Designing a nanobody against the toxin Doc

The target was Doc, the toxin of a bacterial toxin-antitoxin pair. Its site combined a helical surface with a neighboring strand and loops, and the binder was a 114-residue nanobody. Every structure and outcome here was computed, and none was measured in a laboratory.

Target sequence: MIGSKKEKSITQRRYSMEKFIVKRIIEIHDDIIKEYGGTSGLLTQGTLELLVYKVNREKDVFKQAALTLHTIAAQHPFFDGNKRTAFATAENILRDAGYYLHVDDDEVVNLMQKIAEYKCIVKTIEKWIREKAKATSGPIF

Starting nanobody: QVQLVESGGGLVQAGGSLRLSCAASGSTLSKYSTGWYRQAPGKQRELVAAITILGRLYYADSVKGRFTLSRDNAKNTVYLQMNSLKPEDTAVYYCNVASSGDYWGQGTQVTVSS

Predicted starting complex, target first:
Amino acid sequence: MIGSKKEKSITQRRYSMEKFIVKRIIEIHDDIIKEYGGTSGLLTQGTLELLVYKVNREKDVFKQAALTLHTIAAQHPFFDGNKRTAFATAENILRDAGYYLHVDDDEVVNLMQKIAEYKCIVKTIEKWIREKAKATSGPIF
Amino acid sequence: QVQLVESGGGLVQAGGSLRLSCAASGSTLSKYSTGWYRQAPGKQRELVAAITILGRLYYADSVKGRFTLSRDNAKNTVYLQMNSLKPEDTAVYYCNVASSGDYWGQGTQVTVSS
Repeated sequence: MIGSKKEKSITQRRYSMEKFIVKRIIEIHDDIIKEYGGTSGLLTQGTLELLVYKVNREKDVFKQAALTLHTIAAQHPFFDGNKRTAFATAENILRDAGYYLHVDDDEVVNLMQKIAEYKCIVKTIEKWIREKAKATSGPIF
Repeated sequence: QVQLVESGGGLVQAGGSLRLSCAASGSTLSKYSTGWYRQAPGKQRELVAAITILGRLYYADSVKGRFTLSRDNAKNTVYLQMNSLKPEDTAVYYCNVASSGDYWGQGTQVTVSS
């Protein structure tokens, strides 16, 4: 499950990516573990450092999000919560650029499973993101 | 198949408040990213606010600080609290989820008088 199955209410939650740095990704992971359970822990800091380097050099926000999903979900830099951390981090990148992903939980779970099994390349993820992203301003078509 | 019903619209003076509801049946709303959209006469439909499957909240710049989106999973309902309403907020308001595709219900009319 990427999202929660049994929430009675949701209060406002703020996940701004003020800077795309390793520390912020770890904070997102810690929040994910606190909310969804599992064991906190970073196994490979170098994976996150390379991701941060690549994302900060990339101008296309949809490719930035795709690199994030692919790297975290496939390379598993954390002990637990890699899929949820990948998705939450990618959501933050898109949010800062004025987009949210208009999706259901089942399709996200299926995509993340394919990424974890090395069956989904960055280009395919980027296309999926472009199809699912909605602007937070302007017309909806 | 999730079914959505919008309610809570009405006529209100500028500066007033309204609370819109999007009640879901047939499936659990927390499984979906849910968006509130609006369409004023002669204009294109635009996003107002959204809540994602991870509970993240998004707002259009024009409503940020005035509107608050919340979700009550026990009631399977998403709410849009609209404060400090302005005449330019006048529109038909709709809620929508990804599985609805291009379907847009009747919505709920919000009219803000000057």

Residues are numbered sequentially along each chain, without an antibody numbering scheme. Each variant was made from, and compared with, the best design so far, called the template. All mutations were in the binder.

The first variant combined Tyr32 to Phe in CDR1 with Asn96 to Lys in CDR3. Tyr32 had rested against the target's Asp104, and Asn96 had hydrogen-bonded to its His102. The pair was predicted to hurt binding badly, and the template was kept. No reliable pose emerged. The lost hydroxyl or the long, charged lysine could have been responsible, but their effects could not be separated.

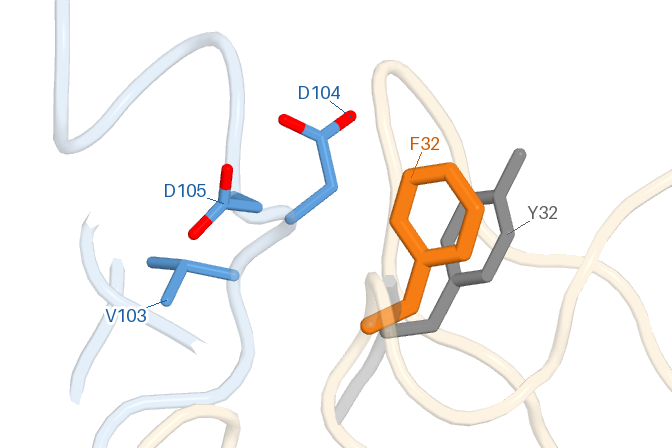
Tyr32 to Phe near the target's Val103, Asp104 and Asp105, with the old side chain gray, the new one orange and target residues blue. Here and below, any dashes link polar atoms that lie close in one sampled model; the discussion ignores those that don't recur across predictions.

Next came Gly55 to Asn, at a CDR2 position with no steady target contact. All told, this variant was predicted to bind more strongly, and it became the template. Asn55 only grazed the target's Glu35 and Tyr36, while the binder's Leu54 gained contact with the target's Arg84. The benefit may have come from a small adjustment of the loop.

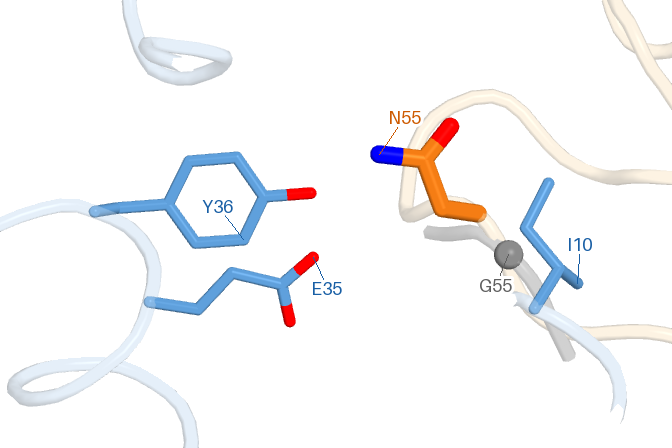
Gly55 to Asn, with the target's Ile10, Glu35 and Tyr36.

Thr52 to Tyr replaced a CDR2 residue that lay against the target's Glu91 and hydrogen-bonded to it. The mutation was likely a large setback for predicted binding and was dropped. The binder could not be placed with confidence. Tyrosine also has a hydroxyl, but carries it on a bulky ring that probably did not fit where threonine had.

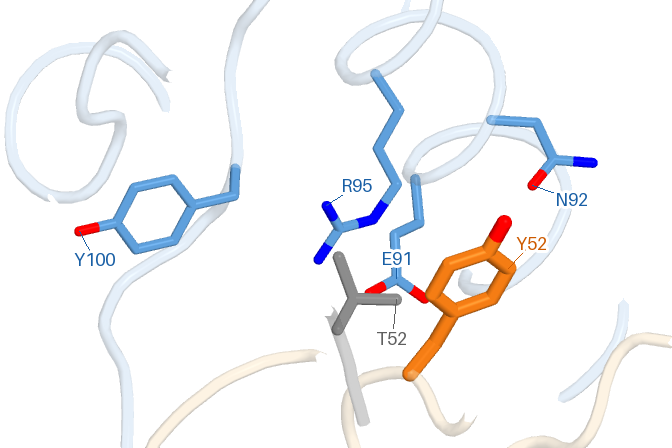
Thr52 to Tyr, with the target's Glu91, Asn92, Arg95 and Tyr100.

Asn96 to Glu changed the CDR3 partner of the target's His102, this time alone. The predicted effect on binding was unfavorable, so Asn96 stayed. Glutamate still hydrogen-bonded to His102, but the pose shifted. A longer, charged side chain may have suited this spot less well than a short, neutral amide.

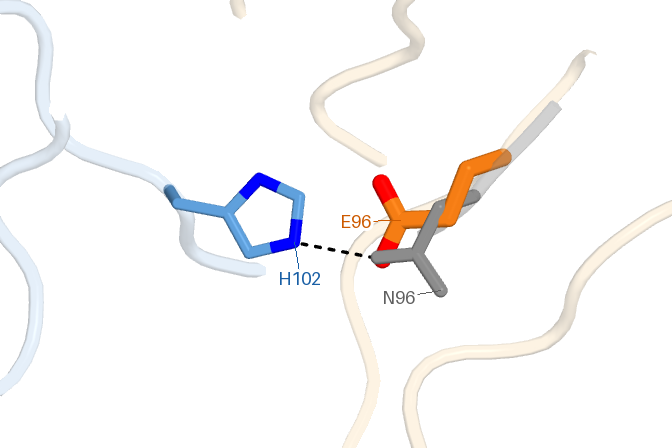
Asn96 to Glu beside the target's His102.

Ile51 to Phe altered a CDR2 residue that had no steady contact with the target. Predicted affinity fell sharply, and the variant was set aside. It gave no dependable pose, and the contacts did not explain why. This position usually faces into a nanobody's fold, so a larger ring might have disturbed the loop's support.

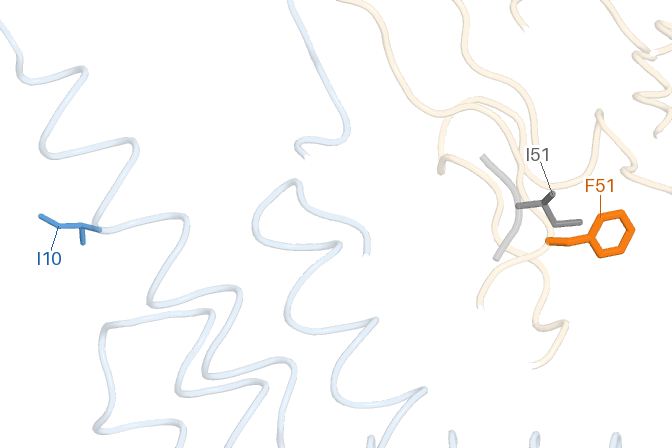
Ile51 to Phe, with the target's Ile10.

The next variant paired Ala50 to Val with Arg56 to His, both in CDR2. Ala50 had packed against the target's Tyr100. Arg56, which began with a salt bridge to the target's Glu91, now only brushed Glu91 and Ala88. The double change was predicted to help binding, and both mutations entered the template.

The pose shifted. Val50 still met Tyr100, and His56 hydrogen-bonded to Glu91 and touched the target's Gln12. The binder's Tyr37 and Trp104 reached the target's Phe141, and its Asp102 bonded to the target's His102, although Ser33 and Leu54 each lost a contact. Valine's extra nonpolar surface and histidine's compact hydrogen-bonding ring were both plausible contributors, but neither was tested alone.

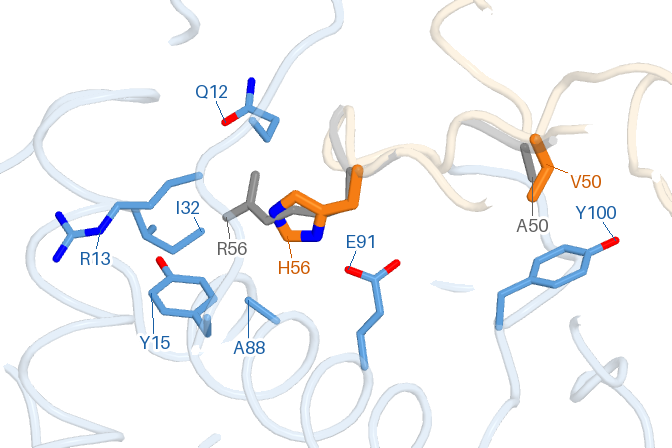
Ala50 to Val and Arg56 to His, with target residues including Gln12, Ala88, Glu91 and Tyr100.

Ser100 to Pro changed a CDR3 residue that had only skimmed the target's Asp104. This variant was predicted to bind far more weakly and was discarded. No convincing complex was found. Proline restricts the backbone and lacks an amide hydrogen, so it may have distorted the loop.

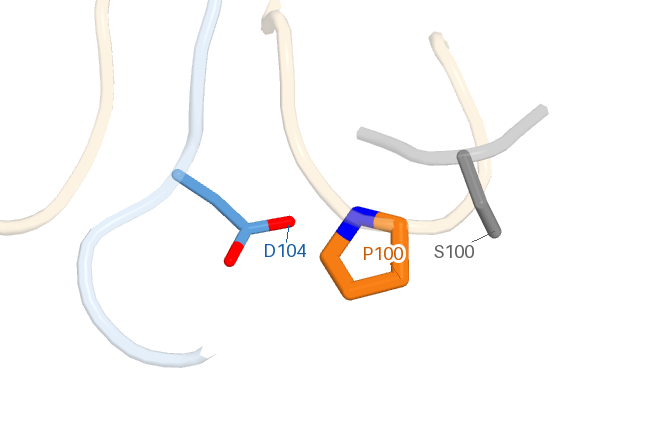
Ser100 to Pro near the target's Asp104.

Asn55 to Gly restored the original CDR2 residue, at a point when the asparagine lay against the target's Glu7. The prediction made this a likely improvement, and it was carried forward. Gly55 just touched the target's Ser4. The binder's Lys31 gained a salt bridge to the target's Asp106, Ser33 regained contact with His102, and Ile53 picked up Ile2 while releasing Asp105. Since each residue at position 55 had now been favored once, the preference apparently depended on the surrounding sequence and pose.

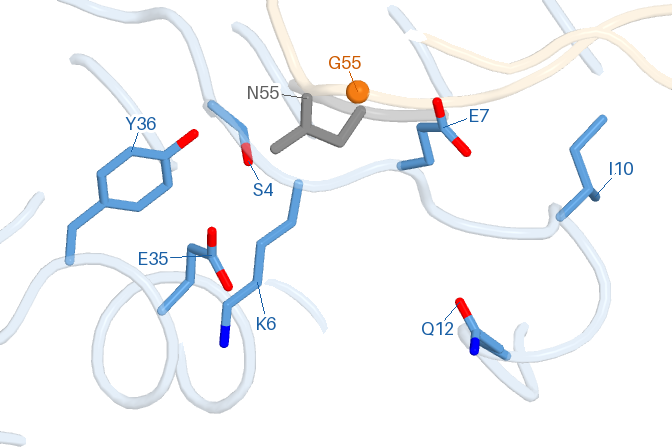
Asn55 to Gly, with target residues including Ser4, Lys6 and Glu7.

Ile53 to Gly removed a CDR2 side chain that sat against the target's Ile2, Phe87, Asp104 and Val108, while its backbone hydrogen-bonded to that of Ser4. The computed effect on binding was strongly unfavorable, and isoleucine was retained. The variant had no trustworthy pose. Glycine probably left a largely hydrophobic patch unfilled and loosened the loop.

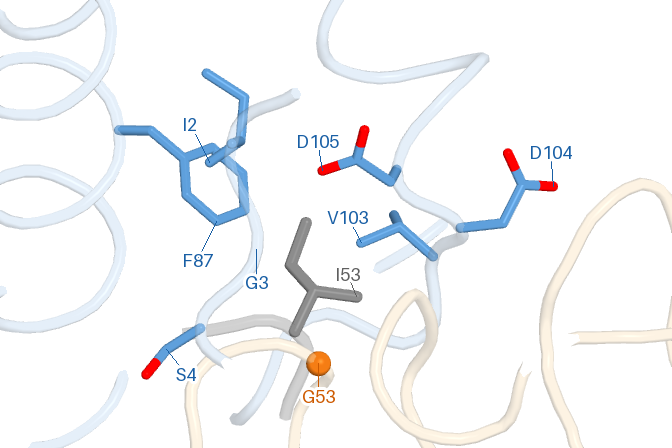
Ile53 to Gly, with target residues including Ile2, Ser4, Phe87 and Asp104.

Ile53 to Met put a different nonpolar side chain at the same patch. Predicted affinity dropped steeply, leaving the template unchanged. Again no pose could be trusted. Methionine is similar in size but unbranched and flexible, which suggested that isoleucine's shape mattered as well as its hydrophobicity.

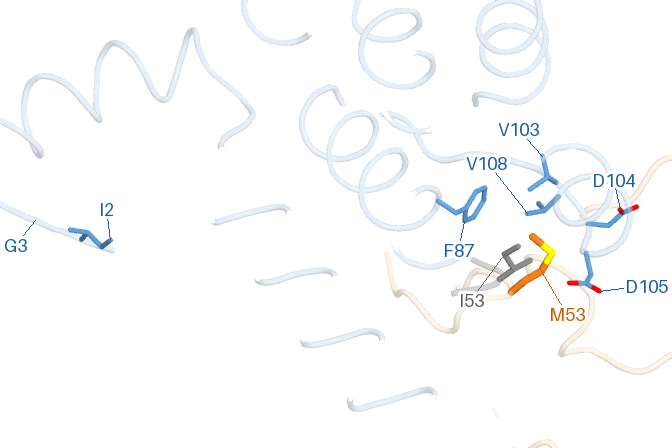
Ile53 to Met, with target residues including Ile2, Phe87 and Val108.

Asp102 to Ser replaced a CDR3 residue that hydrogen-bonded to the target's His102. The change was predicted to be about neutral for binding and was not adopted. Ser102 made no steady contact, but the backbone of the binder's Ala98 gained a hydrogen bond to the histidine. With other contacts gained and lost elsewhere, the aspartate's bond appeared replaceable.

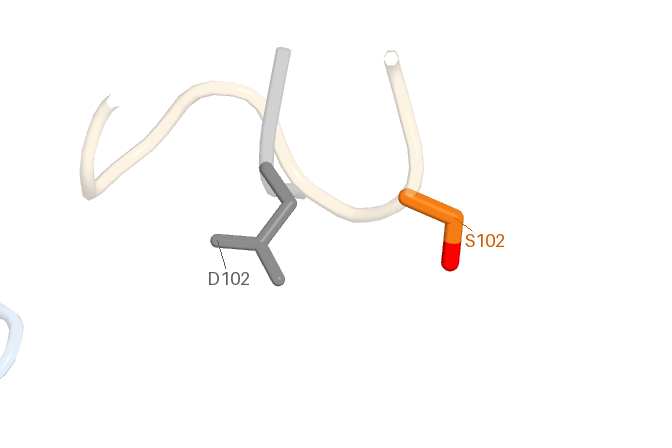
Asp102 to Ser, with no target residue close enough to be drawn.

Ile53 to Pro returned to the residue lying against the target's Ile2, Phe87 and Val108. The variant was expected to bind much more weakly and was rejected. Its placement on the target was uncertain. Proline is nonpolar, but its ring probably could not reproduce isoleucine's reach or backbone geometry.

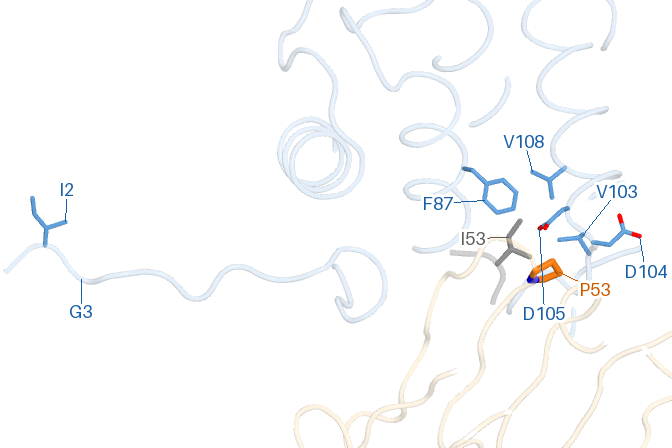
Ile53 to Pro, with target residues including Ile2, Phe87, Asp104 and Val108.

Tyr58 to Trp enlarged a CDR2 residue that contacted the target's Arg95, Tyr100 and Thr136. This was a large predicted setback, so Tyr58 remained. Tryptophan kept Arg95 and Thr136 but lost Tyr100, and the binder's Arg45 lost contact with the target's Phe141. The larger ring seemingly could not meet all three neighbors at once.

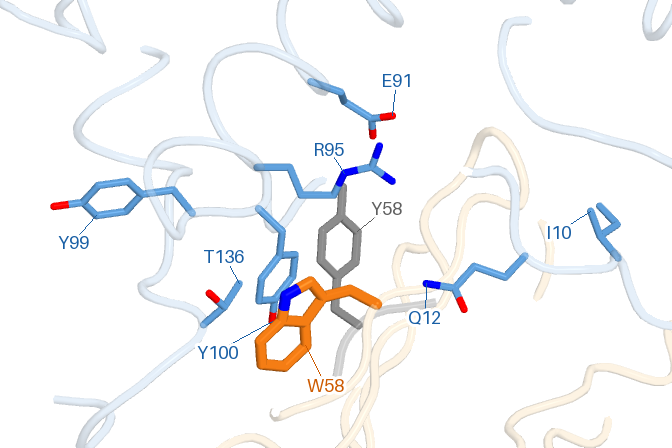
Tyr58 to Trp, with target residues including Arg95, Tyr100 and Thr136.

Tyr58 to Leu put a smaller, aliphatic side chain in place of the ring that met those three target residues. Its predicted effect on binding was strongly unfavorable, and it was not kept. Leucine made no steady contact, the pose shifted, and the binder's Ser33, Tyr37 and Gln44 lost contacts with the target's His102, Ile140 and Pro139, respectively. Together, the two substitutions suggested a need for tyrosine's particular size and flat shape.

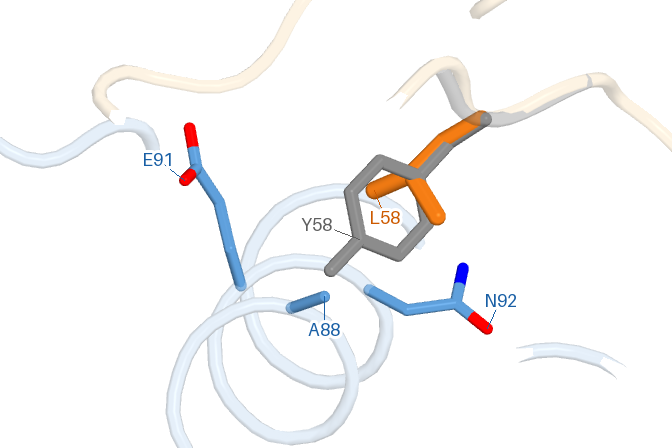
Tyr58 to Leu, with the target's Ala88, Glu91 and Asn92.

Ala98 to Gly was then combined with Asp102 to Ser in CDR3. Ala98 had rested on the target's His102 and Val103, and Asp102 had hydrogen-bonded to that histidine. Predicted affinity held roughly steady, and the template stood. Ser102 again had no steady contact, while the Gly98 backbone bonded to the target's His102 and Asp104. The binder's Ser33, Tyr37 and Val97 also gained bonds to His102, but losses included the Lys31 salt bridge. The gains and losses seemed to cancel.

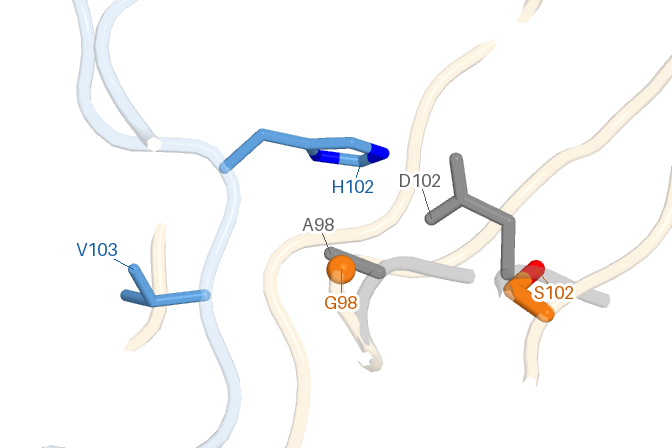
Ala98 to Gly and Asp102 to Ser, with the target's His102 and Val103.

Leu54 to Glu changed a CDR2 residue nestled against the target's Ile2, Phe87 and Ala88. The mutation was predicted to hurt binding severely and was dropped. No credible pose was obtained. Burying a carboxylate among nonpolar groups, near the target's acidic Glu91, was probably too costly.

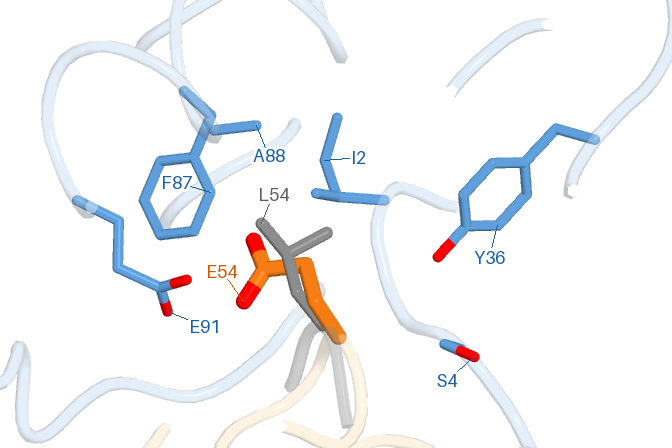
Leu54 to Glu, with target residues including Ile2, Phe87, Ala88 and Glu91.

The best design was therefore the template produced by restoring Gly55, which differed from the start only by Ala50 to Val and Arg56 to His. It was predicted to bind far better than the starting nanobody, with moderate confidence in its modelled interface.

Final nanobody: QVQLVESGGGLVQAGGSLRLSCAASGSTLSKYSTGWYRQAPGKQRELVAVITILGHLYYADSVKGRFTLSRDNAKNTVYLQMNSLKPEDTAVYYCNVASSGDYWGQGTQVTVSS

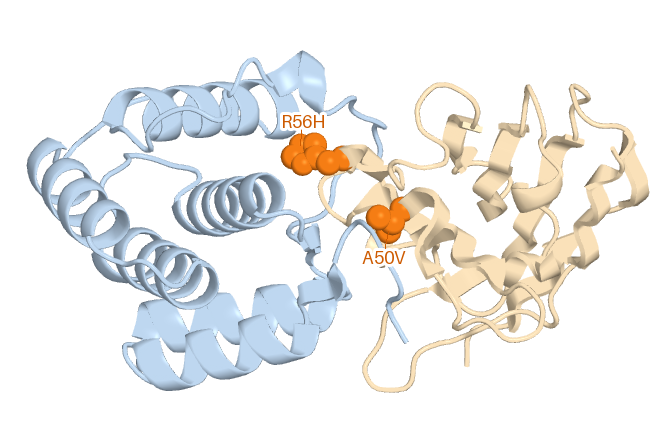
The final complex, with the target pale blue, the binder pale orange and the side chains of Val50 and His56 as orange spheres.

Against this target, the predictions favored branched, nonpolar Ile53 and hydrophobic Leu54 on the patch around Doc's Ile2 and Phe87. They favored compact hydrogen-bonding residues, Thr52 and His56, facing its Glu91, with Val50 and aromatic Tyr58 against its Tyr100. A short, neutral Asn96 suited the target's His102. The binder's Lys31 and Ser33 paired with the target's backbone around Val103 and Asp105, and framework residues Tyr37, Gln44, Arg45 and Leu47 covered its C-terminal tail, though none of these binder residues was varied.

Position 55 depended on context, and the binder's positions 98 and 102 tolerated the small residues tried. The predictions argued against bulky rings at 51 and 52, glutamate at 54 or 96, proline at 100, and every tested replacement of Ile53 or Tyr58.